Redesigning an antibody against an Smr/MutS family protein

Target, an Smr/MutS family protein from a Bacteroidia bacterium: MGKLKLDLHDIYNNTKAIDKALEEIFEEAVEKKIKEVEIIPGKGSGQLRKKVHRFLQKPHIRPLYHRIVNDAKNHGRLFVYFKFK

Starting antibody Fv: VH: QVQLQQSGPELVRPGASVKISCKASGYTFPGYLMNWVKQRPGQGLEWIGWIFPDTGETKYNEKFKGKATLTVDKSSSTAFMQLSSLTSEDSAVYFCATFFLFRKSYWGQGTTVTVSS VL: DIVMTQAAFSNPVTLGTSASISCRSSKSLVDSDGNTYLYWYLQRPGQSPQLLIYRVSNRASGVPDRFSGSGSGTDFALRISRVEAEDVGVYYCGQALQLPITFGTGTKLELK

Numbering is sequential along each chain. Antibody residues are labelled heavy or light, and all others belong to the target. Every structure and binding change described here is a computational prediction, not an experimental observation.

The site includes an acidic helical face bearing Asp19, Glu23, Glu24, Glu27 and Glu31, along with the nonpolar Val30. Beside it, Lys58, Pro59, His60 and Ile61 form a loop that leads into helical Pro63 and Leu64. The heavy chain supplies most of the packing, while the light chain makes mainly polar contacts with Asp19, Glu23 and Lys58. Each round modifies the template, meaning the best design so far.

Round 1. What happens on changing heavy phenylalanine 52 to methionine and heavy phenylalanine 100 to lysine?

Prediction: The pair is predicted to stabilize the complex greatly and becomes the template. In CDR-H3, heavy Phe100 has no lasting target contact, whereas lysine forms salt bridges with Glu27 and Glu31. In CDR-H2, heavy Met52 rests on Pro63 and Leu64 just as phenylalanine does. Charge pairing with the acidic helix is the likelier source of the gain, though neither substitution is tested alone.

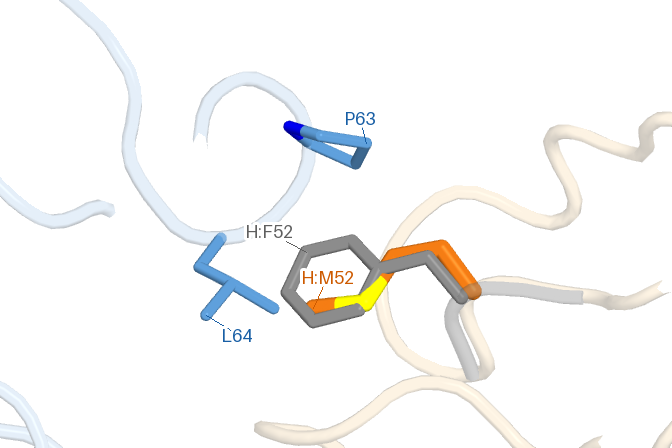
Heavy phenylalanine 52 to methionine beside Pro63 and Leu64, with the old side chain gray, the new one orange and target residues blue. In every panel, a dashed line is a polar contact in that particular model; only those that persist from model to model count as bonds in the text.

Round 2. What about heavy leucine 33 to tryptophan with heavy arginine 103 to serine?

Prediction: Predicted binding is reduced, and the template stays. In CDR-H1, heavy Trp33 keeps leucine's packing against His60 and Pro63 and adds a hydrogen bond to the Pro59 backbone, while nearby packing shows gains and losses. In CDR-H3, heavy Ser103 only grazes Glu23, giving up arginine's salt bridges to Glu23 and Glu24. That loss plausibly outweighs the new bond.

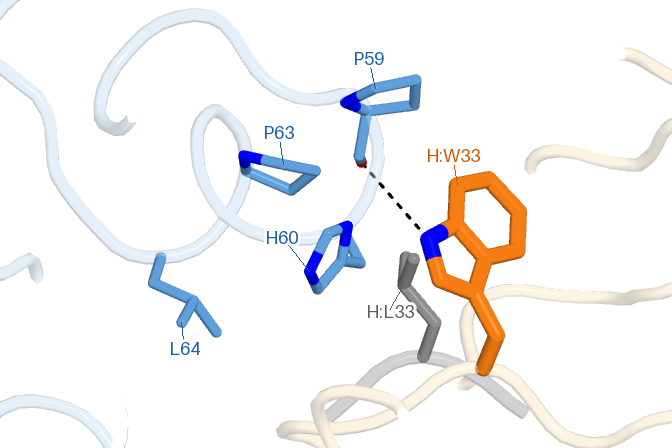
Heavy leucine 33 to tryptophan, with Pro59, His60, Pro63 and Leu64.

Round 3. How does the complex respond to heavy glycine 31 to phenylalanine and heavy lysine 100 to arginine?

Prediction: Predicted binding is sharply reduced, so neither is kept. In the template, heavy Gly31 of CDR-H1 lies just within reach of Val30 and Leu64, and heavy Lys100 pairs with Glu27 and Glu31. The variant cannot be placed reliably on the target. Arginine preserves the charge, so bulk replacing glycine is a reasonable but unproven suspect.

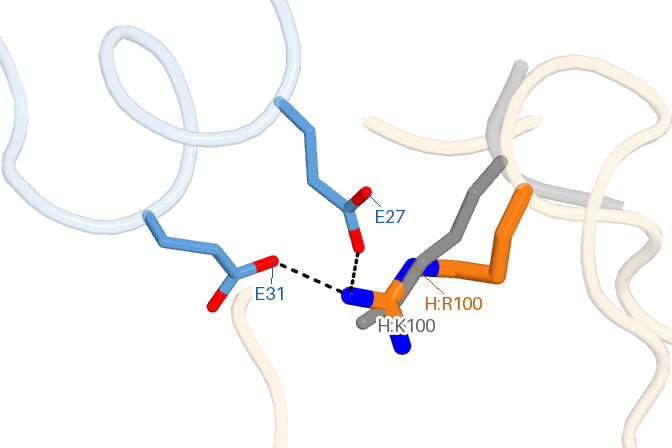
Heavy lysine 100 to arginine, with Glu27 and Glu31.

Round 4. What follows from heavy leucine 33 to tryptophan with heavy methionine 52 to phenylalanine?

Prediction: Predicted binding is improved, and both enter the template. Heavy Trp33 again covers His60 and Pro63 and hydrogen-bonds to the Pro59 backbone, which leucine's side chain cannot do. The restored heavy Phe52 meets Pro63 but lacks methionine's contact with Leu64. Heavy Leu101 gains His60 and Ile61, while heavy Trp50 loses its packing with His60, as does light Tyr37 with Lys58. The contrast with round 2 suggests that serine was the liability there, although heavy position 52 also differs.

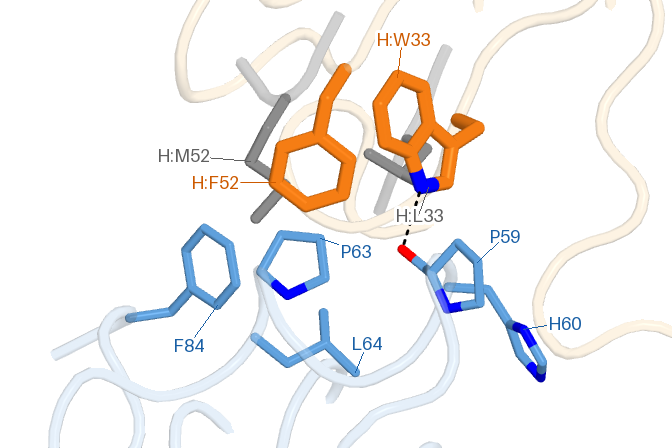
Heavy leucine 33 to tryptophan and heavy methionine 52 to phenylalanine, with Pro59, His60, Pro63 and Leu64.

Round 5. What is the effect of heavy glycine 31 to arginine and heavy threonine 55 to glutamine?

Prediction: They are predicted to destabilize the complex greatly and are discarded. Where glycine makes only glancing contact, heavy Arg31 lies against Val30, Leu64 and Phe84 and hydrogen-bonds to the backbones of Leu64 and Lys83. In CDR-H2, heavy position 55 trades a faint contact with Lys83 for one with Pro63. These contacts do not explain the loss. Together with round 3, it suggests that the loop may need glycine's small size or backbone freedom.

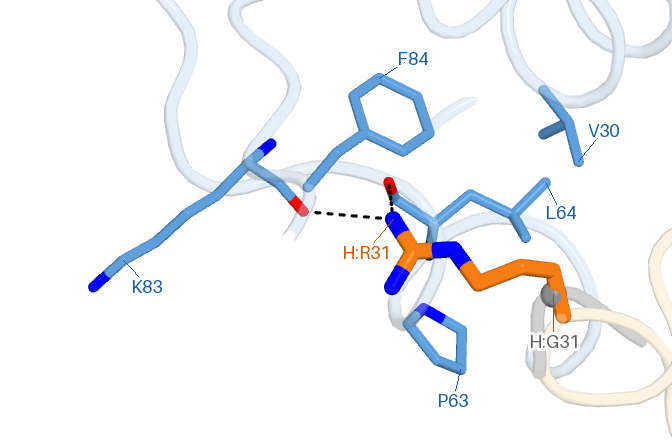
Heavy glycine 31 to arginine, with Val30, Leu64, Lys83 and Phe84.

Round 6. How do heavy threonine 28 to histidine and light asparagine 58 to aspartate fare?

Prediction: Predicted binding is reduced, leaving the template in place. In CDR-H1, heavy His28 keeps the backbone hydrogen bond to Glu31 and packs more widely, but loses threonine's side-chain hydrogen bonds to Glu31 and the Val30 backbone. In CDR-L2, light Asp58 turns a marginal contact with Lys16 into a salt bridge. The threonine hydroxyl may be worth more than these additions.

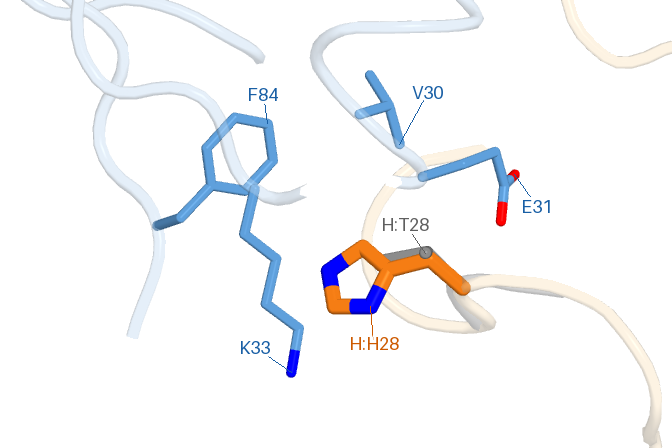
Heavy threonine 28 to histidine, with Val30, Glu31, Lys33 and Phe84.

Round 7. What comes of heavy phenylalanine 52 to tyrosine and heavy phenylalanine 102 to methionine?

Prediction: A large destabilization is predicted, and the template stands. Heavy position 52 still contacts Pro63, and heavy position 102 in CDR-H3 still contacts His60, so the contacts offer no explanation. Tyrosine's hydroxyl might sit poorly at a nonpolar patch, but either substitution could be responsible.

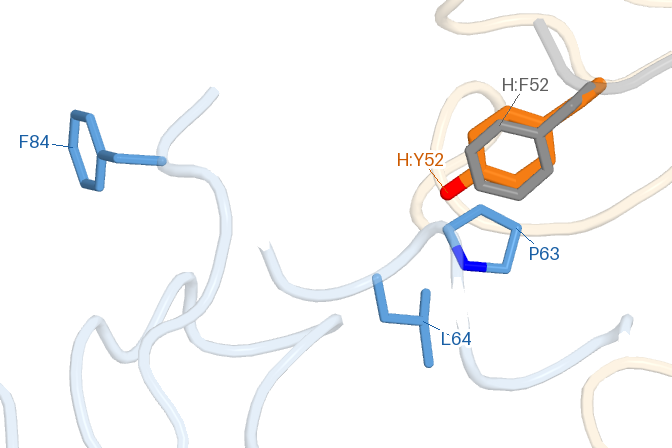
Heavy phenylalanine 52 to tyrosine, with Pro63, Leu64 and Phe84.

Round 8. What about heavy leucine 101 to phenylalanine with light aspartate 33 to tyrosine?

Prediction: This pair is predicted to destabilize the complex and is dropped. In CDR-H3, heavy Phe101 retains leucine's contacts with Glu23, Phe26, Glu27, His60 and Ile61 and also reaches Leu64. In CDR-L1, light Tyr33 stays against Arg54, but the salt bridges from light Asp33 and light Asp31 to Lys58 disappear. Crowding by either ring, or the lost charge pairing, could contribute.

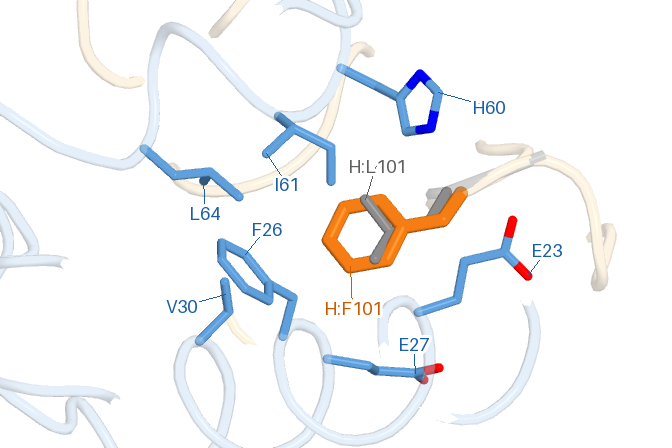
Heavy leucine 101 to phenylalanine, with Glu23, Phe26, Glu27, His60, Ile61 and Leu64.

Round 9. What happens with light aspartate 31 to glutamate and light aspartate 33 to glycine?

Prediction: Predicted binding is essentially unchanged, and the template is retained. Both positions lose their salt bridges to Lys58. Light Glu31 merely brushes Arg54 and Lys58, and light Gly33 hardly reaches Arg54. These bridges may add little, as is common for those exposed to water, which points toward the larger side chains as the problem in round 8.

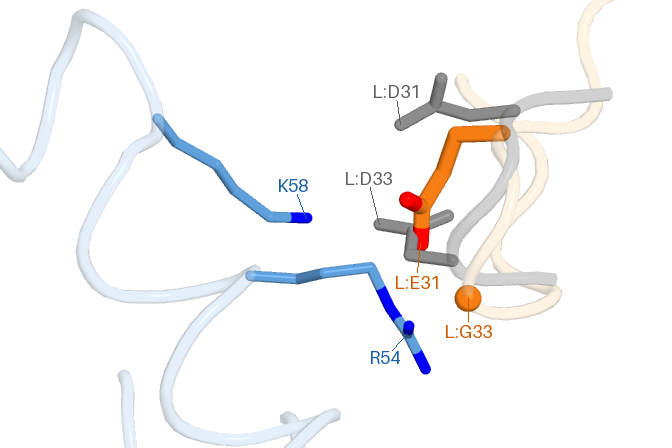
Light aspartate 31 to glutamate and light aspartate 33 to glycine, with Arg54 and Lys58.

Round 10. What results from heavy aspartate 54 to tryptophan and heavy arginine 103 to leucine?

Prediction: Predicted binding is reduced, so neither carries forward. In CDR-H2, heavy Trp54 adds Lys83 to aspartate's contact with Phe84. Heavy Leu103 still leans on Glu23 but cannot form arginine's salt bridges with Glu23 and Glu24. As in round 2, removing a positive charge facing the acidic helix is the probable cost.

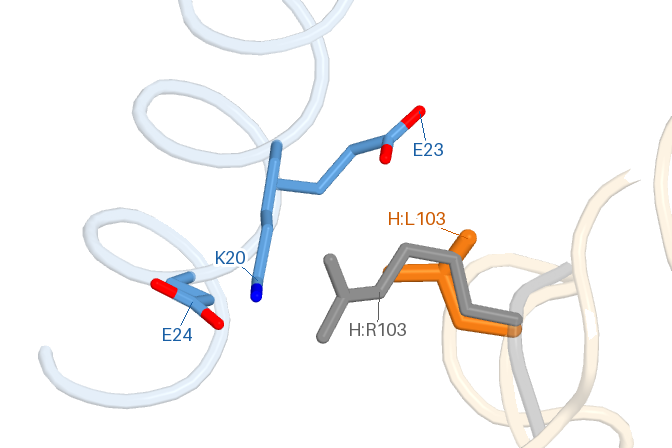
Heavy arginine 103 to leucine, with Lys20, Glu23 and Glu24.

Round 11. How do heavy leucine 101 to asparagine and heavy arginine 103 to lysine affect the complex?

Prediction: They are predicted to destabilize it severely, and the template stays. No dependable bound arrangement emerges, so the new contacts are unknown. Polar asparagine probably suits leucine's place against Phe26 and Ile61 poorly. Lysine keeps the charge but may not span Glu23 and Glu24 as arginine's broad guanidinium group does.

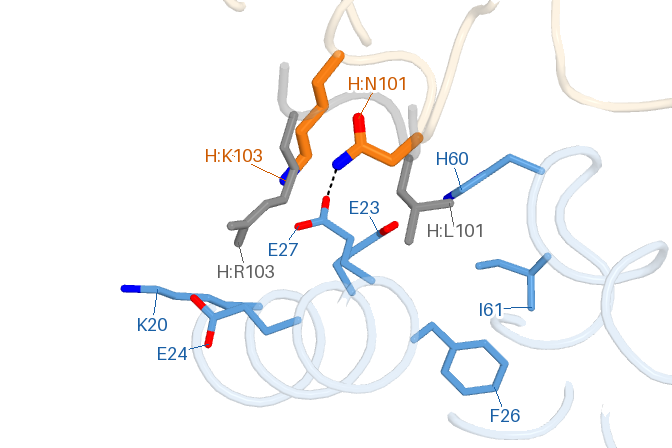
Heavy leucine 101 to asparagine and heavy arginine 103 to lysine, with Glu23, Glu24, Phe26, Glu27, His60 and Ile61.

Round 12. What is the effect of heavy proline 30 to threonine and heavy phenylalanine 102 to glycine?

Prediction: Predicted binding is improved, and this design becomes the template. In CDR-H1, heavy Thr30 loses proline's slight touch on Phe84. Heavy Gly102 gives up the ring's packing against His60, but the backbone of neighboring heavy Leu101 now hydrogen-bonds to that histidine. Glycine may let CDR-H3 settle into this arrangement, though replacing a rigid proline could also help.

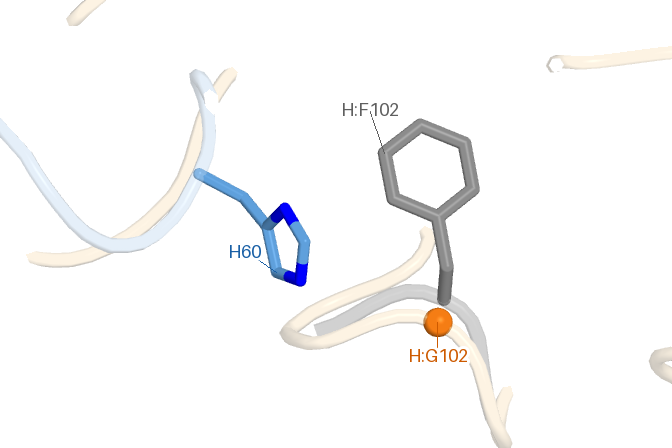
Heavy phenylalanine 102 to glycine, with His60.

Round 13. What follows from light alanine 96 to glycine and light isoleucine 101 to phenylalanine?

Prediction: Predicted binding is about the same, and neither is adopted. These CDR-L3 positions make no persistent target contact before or after, which probably explains why the changes in size matter little.

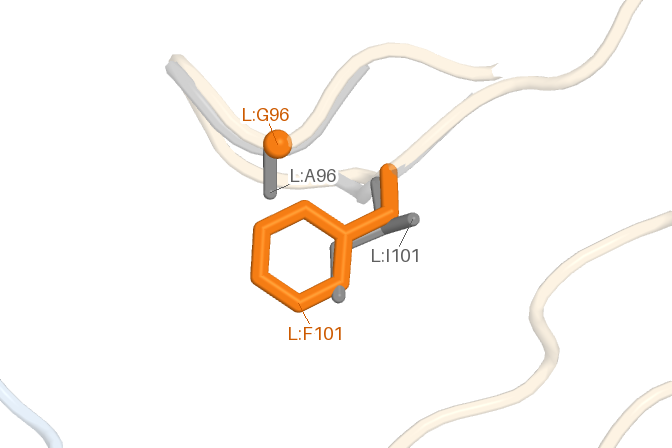
Light alanine 96 to glycine and light isoleucine 101 to phenylalanine, with no target residue near enough to show.

Round 14. What about heavy aspartate 54 to glutamine with heavy arginine 103 to tryptophan?

Prediction: The substitutions are predicted to destabilize the complex and are set aside. Heavy Gln54 contacts Lys83 more fully than aspartate does. Heavy Trp103 lies against Glu23 and Glu27 and hydrogen-bonds to Glu27, but arginine's salt bridges vanish, and heavy Leu101 loses Glu23. Neutral contacts again seem a poor exchange for charge pairing here.

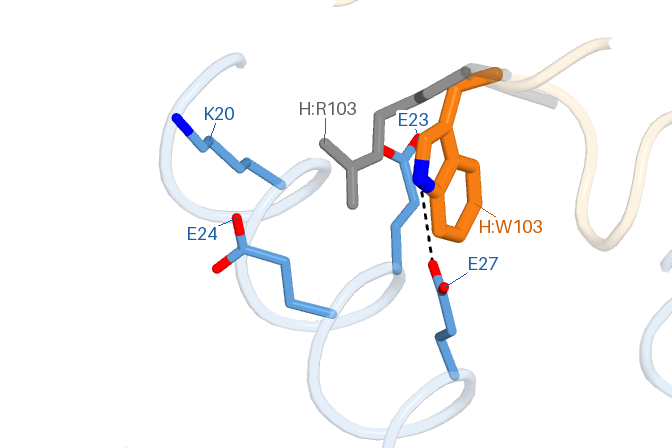
Heavy arginine 103 to tryptophan, with Lys20, Glu23, Glu24 and Glu27.

Round 15. How do heavy threonine 28 to glutamate and heavy phenylalanine 52 to tryptophan fare?

Prediction: Predicted binding is roughly unchanged, so the template holds. Heavy Glu28 keeps the Val30 contact and the backbone hydrogen bond to Glu31, exchanging threonine's side-chain bond to Glu31 for a salt bridge with target Lys33. Heavy Trp52 extends from Pro63 to Leu64. Both may be tolerated, or their effects may cancel.

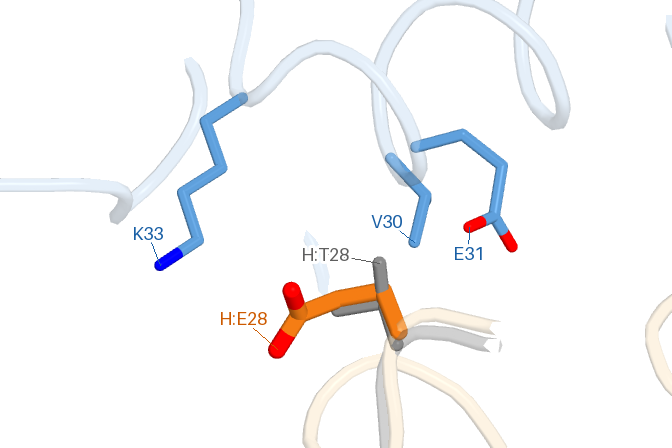
Heavy threonine 28 to glutamate, with Val30, Glu31 and Lys33.

Round 16. What comes of heavy lysine 100 to tyrosine and light serine 32 to aspartate?

Prediction: Predicted binding is reduced, and the template is kept. Heavy Tyr100 remains against Glu27 but forfeits the salt bridges to Glu27 and Glu31. Light position 32, in CDR-L1, only skims Arg54 with either residue. The missing lysine charge is the likely cause, in agreement with round 1.

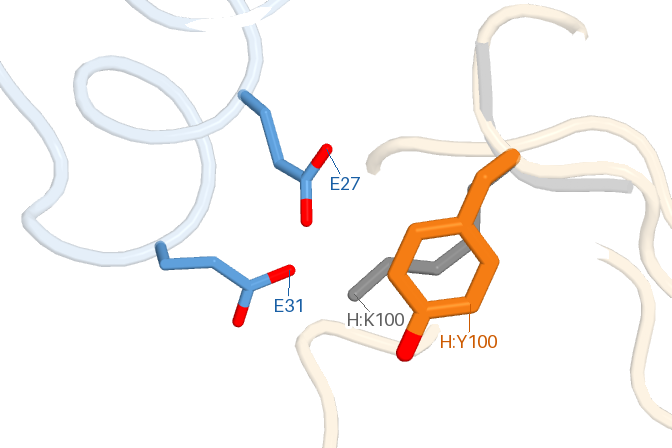
Heavy lysine 100 to tyrosine, with Glu27 and Glu31.

Round 17. What happens with heavy tyrosine 27 to histidine and heavy phenylalanine 52 to lysine?

Prediction: Predicted binding is greatly reduced, and neither is retained. In the template, heavy Tyr27 of CDR-H1 scarcely meets Glu31, and heavy Phe52 rests on Pro63. The variant's placement is too uncertain to read contacts from. A charge beside nonpolar Pro63 could be costly, as could a change in the shape of CDR-H1.

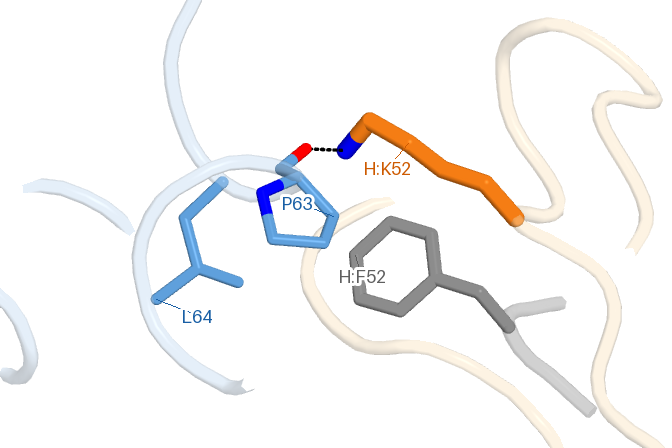
Heavy phenylalanine 52 to lysine, with Pro63 and Leu64.

The best design overall is the template from round 12: VH: QVQLQQSGPELVRPGASVKISCKASGYTFTGYWMNWVKQRPGQGLEWIGWIFPDTGETKYNEKFKGKATLTVDKSSSTAFMQLSSLTSEDSAVYFCATFKLGRKSYWGQGTTVTVSS VL: DIVMTQAAFSNPVTLGTSASISCRSSKSLVDSDGNTYLYWYLQRPGQSPQLLIYRVSNRASGVPDRFSGSGSGTDFALRISRVEAEDVGVYYCGQALQLPITFGTGTKLELK

It carries heavy proline 30 to threonine, heavy leucine 33 to tryptophan, heavy phenylalanine 100 to lysine and heavy phenylalanine 102 to glycine. Its predicted binding is greatly improved over the start, and its interface is modelled with confidence.

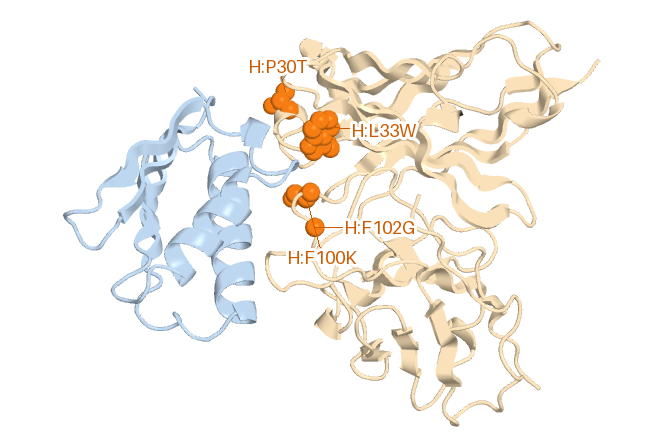
The whole final complex, with the target pale blue, the antibody pale orange and side chains that differ from the start as orange spheres.

Against this target, the predictions favor positive charge along the acidic helix: heavy Lys100 at Glu27 and Glu31, heavy Arg103 at Glu23 and Glu24, heavy Lys104 at Glu27 and light Arg55 at Glu23. Heavy Thr28 and heavy Tyr32 add hydrogen bonds to Glu31 while covering Val30, and light Asn35 bonds to Asp19.

They also favor a medium-sized nonpolar residue, heavy Leu101, between that helix and the His60 loop, and aromatic side chains over the target's prolines: heavy Trp33, heavy Trp50 and heavy Phe52. Methionine and tryptophan also appear workable at heavy position 52. Heavy Gly102 and heavy Thr30 are favored as a pair, while the light-chain salt bridges to Lys58 seem dispensable.

Because the substitutions come in pairs, the cautions are inferences. The predictions argue against neutral residues at heavy positions 100 and 103, large side chains in place of heavy Gly31, a hydroxyl or charge at heavy position 52, and polar or bulkier replacements for heavy Leu101, even when such changes add contacts.